Tuning an antibody Fv against an Asp23/Gls24 family protein

The starting design is an antibody Fv with no dependable predicted placement on its target, an Asp23/Gls24 family envelope stress response protein from Bacillaceae. All structures and binding outcomes here come from computation, and none has been measured.

Target sequence: MALKMRRSVVGMVRKSLENGSLYIKNDVLAMIASICAEETEGVTIVSGLKDGVSSILHRNFHKNGITVIEEEEGIALEVKIAVEYGLEIKKTCERLQQAILHEIKSMTDISVSSLTIKVEGLTNSKVLVTN

Starting design: VH: DVQLQESGPSLVKPSQTLSLTCSVTGDSVADDGWSWIRKFPGNRLEYMGFVNDELQIYYNPSLKSRISITRDTSKNQYYLDLNSVTTEDTATYYCANILSDYWGQGTLVTVSA VL: DIVLTQSPATLSVTPGNSVSLSCRASQSVDRYFHWYQQKSHESPRLLIKYISRRASGIPSRFSGSGSGTDFTLSINSVETEDFGMYFCQQTDAGALTFGGGTKLEIK

The predicted pose of the binder on its target:
């Protein structure tokens, strides 16, 4: 029922239930991804908002570094991160990707058609954290 | 079945205010965001501005002090006011929802003395 | 502002052949890039959203691709109903901007 989603409130994903409908805000989906990133060693979310116009227009978590795009059959995600200096970037990103895909499927049963991870920088957070 | 229809004057004199109405049927004005877009005689499109479902507003910087976009949920309409028009504001004006899935048919507004 | 430059300005094609329309951005555009079609005496119509996703009801012969500053709309096996204007748009940053358009016309 792809056409049902066009009636929903902007920024929400709709799923059919046996006796009605479930609406999940994009904010909730972004929060799941953010929590996954916080729990992944060596990953820091980069808040890479270009300006307020884009965030108002798309009603997403640009300032949290996570973008949720509604699709007819689920969502697409983009996550901007920094990786701790010294870690294997590919392996770290694969762990993050697996965590996000698992949690969204587990908590919401929403299909994720693509999950793009953009590495925007490096951190030396071990020094900053010990302070 | 969301439908949008522009209404308003087709001729406006320079220095006056251009006021257009978009009537929305098949959806509530409160449940989406709404835009005004215009097409100049050279086939150039300009995004004029929007108001979203949380009443946040964007205006194109080229129009900033001249433009106002408002809505009236009781009439299920939203509006464009463009102050101090010149002949360079002659264009076809379209209303559309914020993600541009639905467009009105367009209304040609000529600014002429 | 991000300037979108479309090329060519006019593209003549015999129905049945395939074409590609180019849009180049003055700055990198991150996902929020869209394509519109406008036929004579009609309103614009959303074709492709978010670089590569067809809008509802758009035939599969239309596809979008690109990243960074270079974006392409492809029409496989052009049909007579496809002639008209095509515009790119970015909604990523700054003033929301359209390209200058490409006119697709019969050869």
């Amino acid at each position: 029922m792809a056409l049902k989603m066009r009636r929903s409130v902007v920024g929400m994903v709709r799923k059919s239930l046996e006796n009605g409908s479930l609406y999940i805000k994009n904010d909730v989906l972004a929060m799941i991804a953010s929590i996954c990133a916080e729990e992944t060693e060596g990953v820091t979310i980069v808040s890479g908002l270009k300006d307020g116009v884009s965030s108002i227009l798309h009603r997403n978590f640009h300032k949290n570094g996570i973008t949720v795009i509604e699709e007819e059959e689920g969502i697409a995600l983009e996550v901007k991160i920094a990786v701790e200096y010294g870690l294997e970037i590919k392996k770290t990103c694969e762990r993050l990707q697996q965590a996000i895909l698992h949690e969204i499927k587990s908590m919401t049963d929403i299909s994720v058609s693509s999950l793009t991870i953009k590495v925007e920088g490096l951190t030396n957070s071990k020094v900053l954290v010990t302070n | 079945d969301v439908q949008l229809q522009e209404s308003g004057p087709s001729l406006v004199k320079p220095s006056q205010t251009l006021s257009l109405t978009c009537s929305v049927t098949g959806d509530s004005v409160a449940d989406d965001g709404w835009s005004w877009i215009r097409k100049f005689p050279g086939n150039r499109l300009e995004y004029m501005g929007f108001v979203n479902d949380e009443l946040q507003i964007y205006y194109n910087p080229s129009l900033k002090s001249r433009i106002s976009i408002t809505r009236d949920t009781s009439k299920n309409q939203y509006y464009l006011d463009l102050n101090s028009v010149t002949t360079e504001d002659t264009a076809t004006y379209y209303c559309a929802n914020i993600l541009s899935d639905y467009w009105g048919q367009g209304t040609l507004v000529t600014v002429s003395a | 502002d991000i300037v979108l430059t479309q090329s060519p300005a006019t593209l003549s094609v015999t129905p049945g052949n395939s074409v590609s329309l180019s849009c180049r951005a003055s700055q990198s555009v991150d996902r929020y890039f869209h394509w519109y079609q406008q036929k004579s005496h009609e309103s614009p119509r959303l074709l492709i959203k978010y670089i590569s996703r067809r809008a509802s009801g758009i035939p599969s012969r239309f596809s979008g691709s690109g990243s960074g500053t270079d974006f392409t709309l492809s029409i496989n096996s052009v049909e007579t109903e496809d002639f008209g204007m095509y515009f790119c748009q970015q909604t990523d940053a700054g003033a929301l901007t359209f390209g200058g358009g490409t006119k697709l016309e019969i050869k």

Binder residues are marked VH or VL and numbered sequentially along each chain, not by an antibody scheme. Each step makes its swaps on the reference, the best design so far, and only favored swaps are carried forward.

Step 1, VH Asn52Val/VL Asp92Val, is disfavored by the calculation. Polar side chains in CDR-H2 and CDR-L3 become branched hydrocarbons. Neither design has a reliable pose, so contacts cannot explain the result.

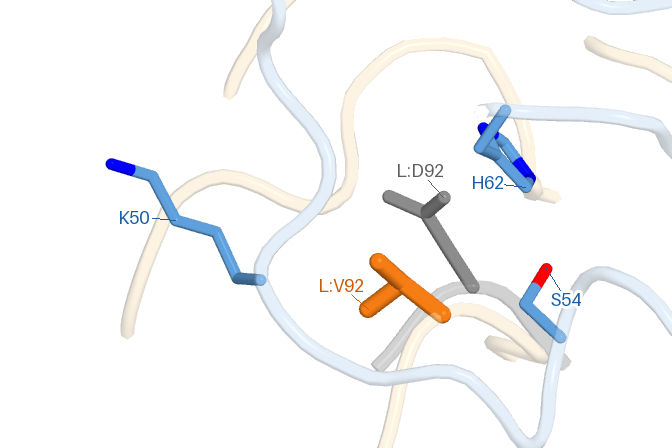
VL Asp92Val, with the old side chain in gray, the new one in orange, and target Lys50, Ser54 and His62 in blue. Dashes in these pictures mark polar contacts in a single prediction; the text counts only contacts that most of the models share.

Step 2 tries VL Val29Asp/VL Asp92Thr, which the calculation disfavors. The pair adds a negative charge to CDR-L1 and removes one from CDR-L3, and the Fv remains unplaced.

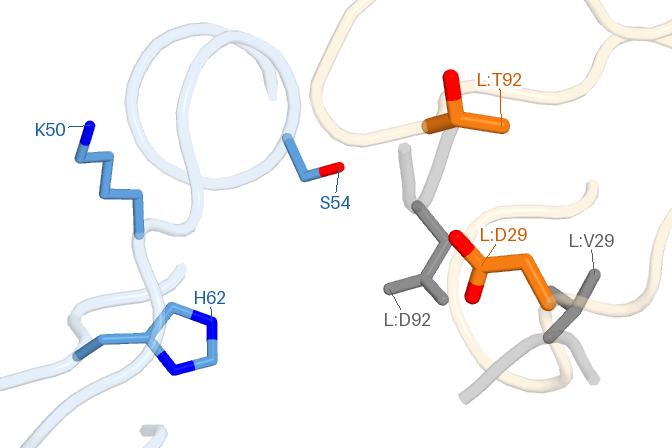
VL Val29Asp/VL Asp92Thr, with target Lys50, Ser54 and His62.

In step 3, VL Arg31Lys/VL Gly94Tyr is disfavored. CDR-L1 keeps its positive charge, while a flexible CDR-L3 glycine gives way to a bulky ring. No trustworthy interface shows which change matters.

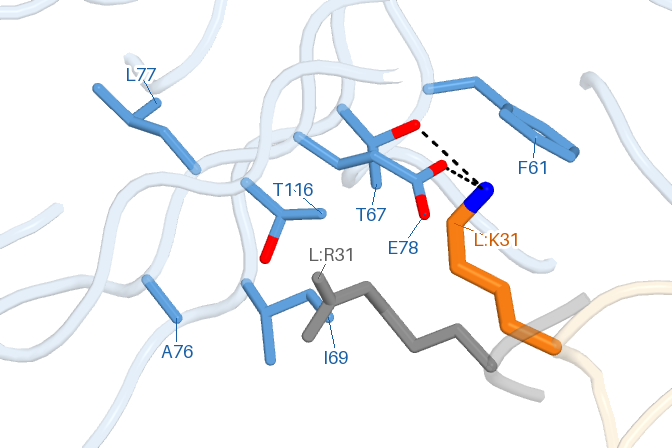
VL Arg31Lys, with target residues including Thr67, Ile69 and Glu78.

Step 4, VH Glu54Gln/VH Gln56Met, comes out disfavored. CDR-H2 loses a charge and becomes more hydrophobic, without settling onto the target.

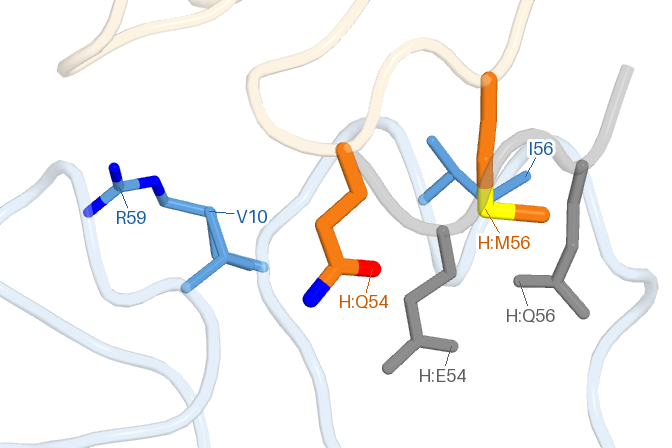
VH Glu54Gln/VH Gln56Met, with target Val10, Ile56 and Arg59.

Step 5 makes VH Phe50Tyr/VL Ala93Asn, and the calculation disfavors it. A hydroxyl in CDR-H2 and an amide in CDR-L3 offer new hydrogen bonds, but the pose is too uncertain to identify partners.

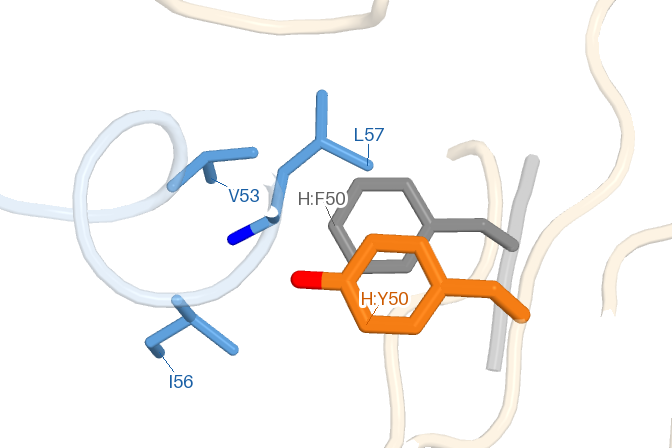
VH Phe50Tyr, with target Val53, Ile56 and Leu57.

In step 6, VH Ile98Val/VL Gly94Asp is disfavored. One swap trims a carbon from CDR-H3, and the other adds charge to CDR-L3 and restricts its backbone. The placement stays unresolved.

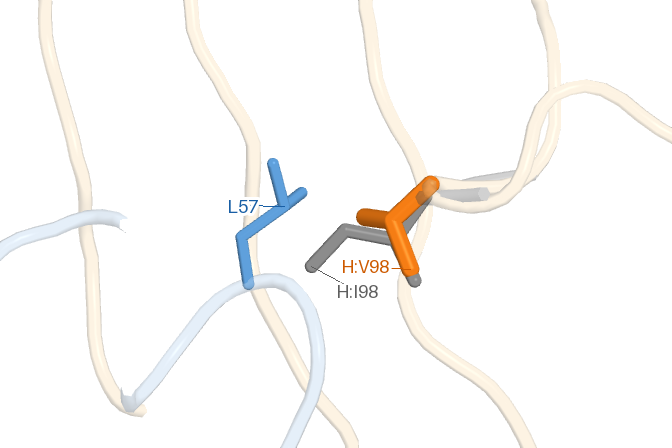
VH Ile98Val and target Leu57, with the old binder laid onto the new pose.

Step 7 brings VH Tyr102Trp/VL Thr91Ser, a pair the calculation disfavors. The CDR-H3 ring grows, and the CDR-L3 side chain keeps its hydroxyl but loses a methyl. There are no dependable contacts to interpret.

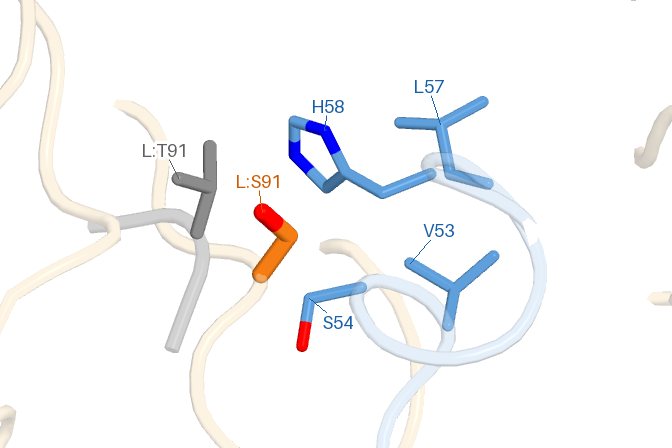
VL Thr91Ser, with target Val53, Ser54, Leu57 and His58.

Step 8, VL Thr91Asn alone, is disfavored. Here the loss belongs to a single change, from a branched alcohol to an amide, although its structural cause is unclear.

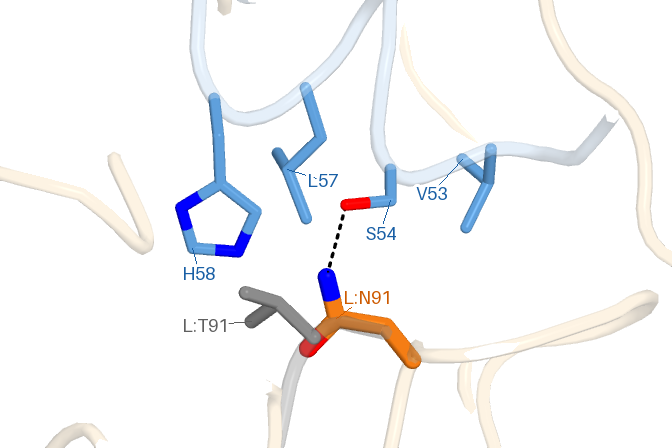
VL Thr91Asn, with target Val53, Ser54, Leu57 and His58.

In step 9, VL Tyr50Leu is disfavored by the calculation. Leucine keeps hydrophobic bulk in CDR-L2, so the ring or its hydroxyl may matter, but no firm pose supports that inference.

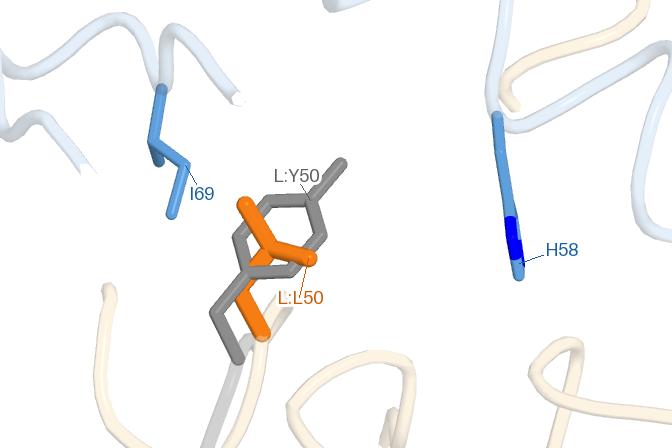
VL Tyr50Leu, with target His58 and Ile69.

Step 10, VL Tyr32Met/VL Ala93Pro, is disfavored. CDR-L1 loses an aromatic ring and CDR-L3 gains a rigid proline. Neither design is confidently placed, and the starting design remains the reference.

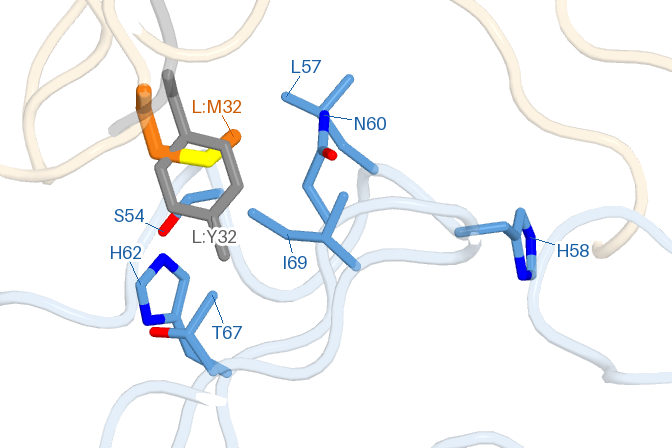
VL Tyr32Met, with target residues including His58, His62 and Thr67.

Step 11, VL Arg53His, is favored by the calculation and becomes the reference. With arginine at this CDR-L2 position the Fv has no clear placement, but with histidine it has one. The ring rests against target Ile69 and hydrogen bonds to target Glu71. A compact ring with polar nitrogens plausibly suits this spot, where a hydrophobic strand residue lies near an acidic loop, better than a long, flexible arginine does.

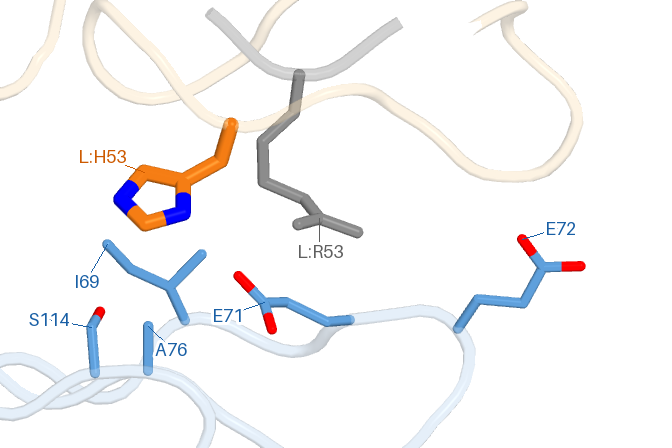
VL Arg53His, with target residues including Ile69, Glu71 and Glu72.

Step 12 tries VH Asp101Glu/VL Ala93His, which the calculation favors, so both swaps are kept. In CDR-H3, VH Asp101 has no persistent target contact, whereas glutamate, one carbon longer, forms a salt bridge with target Arg7. In CDR-L3, VL Ala93 only grazes target Lys50, whereas histidine lies against it. Extra reach may help at both sites, but the two contributions cannot be separated.

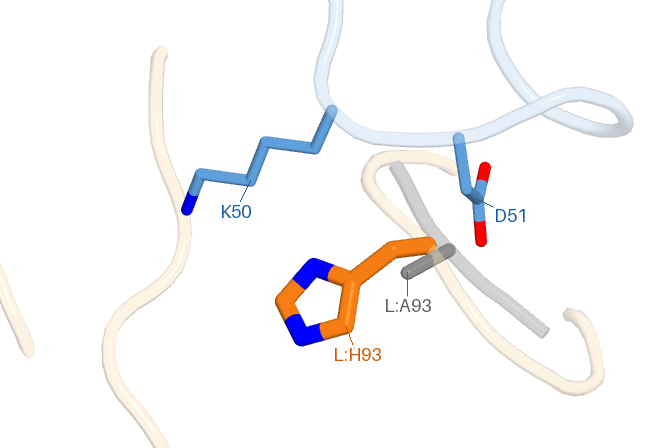
VL Ala93His, with target Lys50 and Asp51.

In step 13, VH Phe50Tyr/VL Asp92Asn is strongly disfavored. In the reference, VH Phe50 presses against Ile56 and Leu57 on a target helix. VL Asp92 sits against target Lys50, forms a salt bridge with it, and hydrogen bonds through its backbone to target Ser54. After the swaps, the pose is no longer reliable. Tyrosine may push a hydroxyl into a hydrophobic contact, and asparagine lacks the charge for the salt bridge. Either or both could be responsible, and neither is kept.

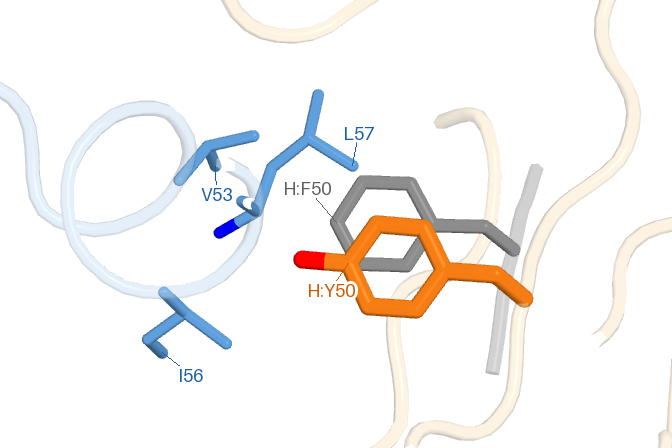
VH Phe50Tyr, with target Val53, Ile56 and Leu57.

Step 14 makes VH Leu99Gln/VL Arg31Ser, and the calculation strongly favors it, giving a new reference. In CDR-H3, glutamine leans on target Phe61 as leucine did. In CDR-L1, VL Arg31 lies against target Thr67 and Glu78, with a hydrogen bond to the first and a salt bridge to the second. Serine instead hydrogen bonds to Glu78 and Lys118 on the target's strands, and VL Tyr50 gains contact with target Thr67. A small, neutral hydroxyl may suit this patch of mixed charge while making room for the tyrosine.

There are apparent costs too. VH Glu101 now lies near target Glu70 and VL Asp30 near target Glu120, bringing like charges together, and VL Asp92 loses its backbone hydrogen bond to target Ser54. The contacts only partly explain so large a gain, and neither swap can claim it alone.

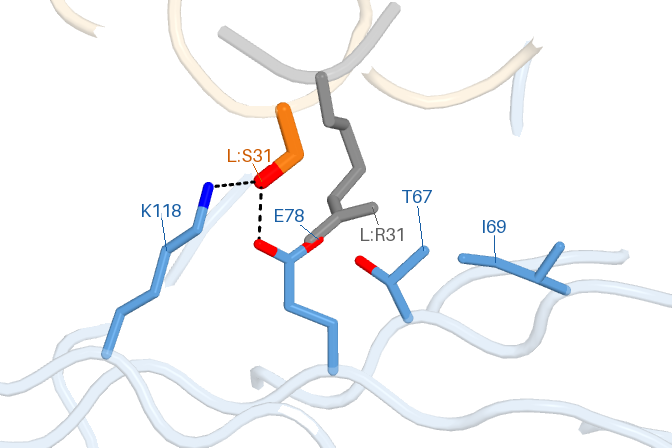
VL Arg31Ser, with target Thr67, Ile69, Glu78 and Lys118.

Step 15, VH Asn52Gln/VL Thr91Asn, is strongly disfavored. In the reference, VH Asn52 hydrogen bonds to the backbone of target Ile56. VL Thr91 nestles against target Leu57 and hydrogen bonds to target His58 through both side chain and backbone. The variant has no settled placement. Glutamine may be too long for the bond to target Ile56, and asparagine lacks threonine's methyl and hydroxyl. Step 8 casts suspicion on the VL swap, though in a different background.

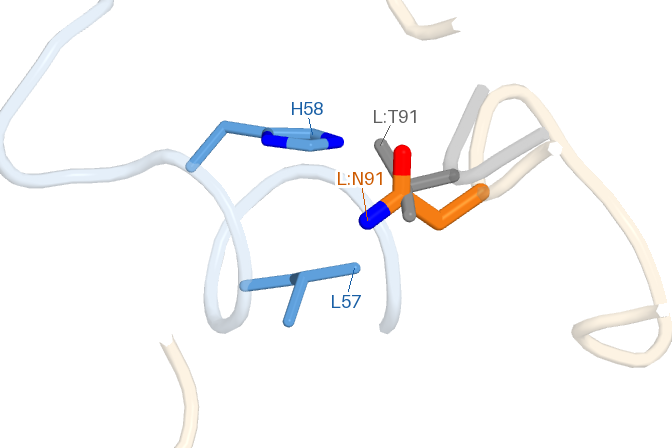
VL Thr91Asn, with target Leu57 and His58.

The best design overall is the reference from step 14, strongly favored over the start and with a confidently predicted interface. It carries VH Leu99Gln/VH Asp101Glu/VL Arg31Ser/VL Arg53His/VL Ala93His.

Final design: VH: DVQLQESGPSLVKPSQTLSLTCSVTGDSVADDGWSWIRKFPGNRLEYMGFVNDELQIYYNPSLKSRISITRDTSKNQYYLDLNSVTTEDTATYYCANIQSEYWGQGTLVTVSA VL: DIVLTQSPATLSVTPGNSVSLSCRASQSVDSYFHWYQQKSHESPRLLIKYISHRASGIPSRFSGSGSGTDFTLSINSVETEDFGMYFCQQTDHGALTFGGGTKLEIK

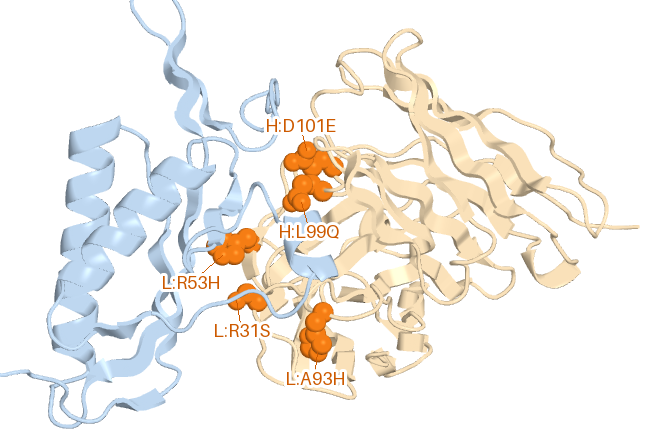
The whole final complex, with the target in pale blue, the binder in pale orange, and side chains that differ from the start as orange spheres.

What the predictions favor against this target begins with hydrophobic cover for its helical Val53, Ile56 and Leu57, supplied by VH Phe50, VH Tyr58, VH Ile98 and VL Leu96. Short polar side chains at VH Asn52 and VL Thr91 add hydrogen bonds to that helix. Around target Thr67 and Ile69, the favored design uses rings with polar groups: VL Tyr32, VL Tyr50 and VL His53, the last being the only gain traced to a single swap.

Acidic side chains meet the target's basic ones, pairing VH Asp53 and VH Glu54 with target Arg59, VL Asp30 with target Lys80, and VL Asp92 with target Lys50. The predictions also favor small, polar VL Ser31 together with VH Gln99, and the ring of VL His93 together with VH Glu101. That glutamate is an uncertain asset, since its bridge to target Arg7 is not among the final contacts and it lies near target Glu70.

The clearest swaps to avoid are VL Thr91Asn and VL Tyr50Leu, each disfavored alone. Neutralizing VL Asp92, adding a hydroxyl to VH Phe50, and replacing VH Asn52 or VL Gly94 are disfavored whenever tried, but always alongside another swap, so those cautions are less certain.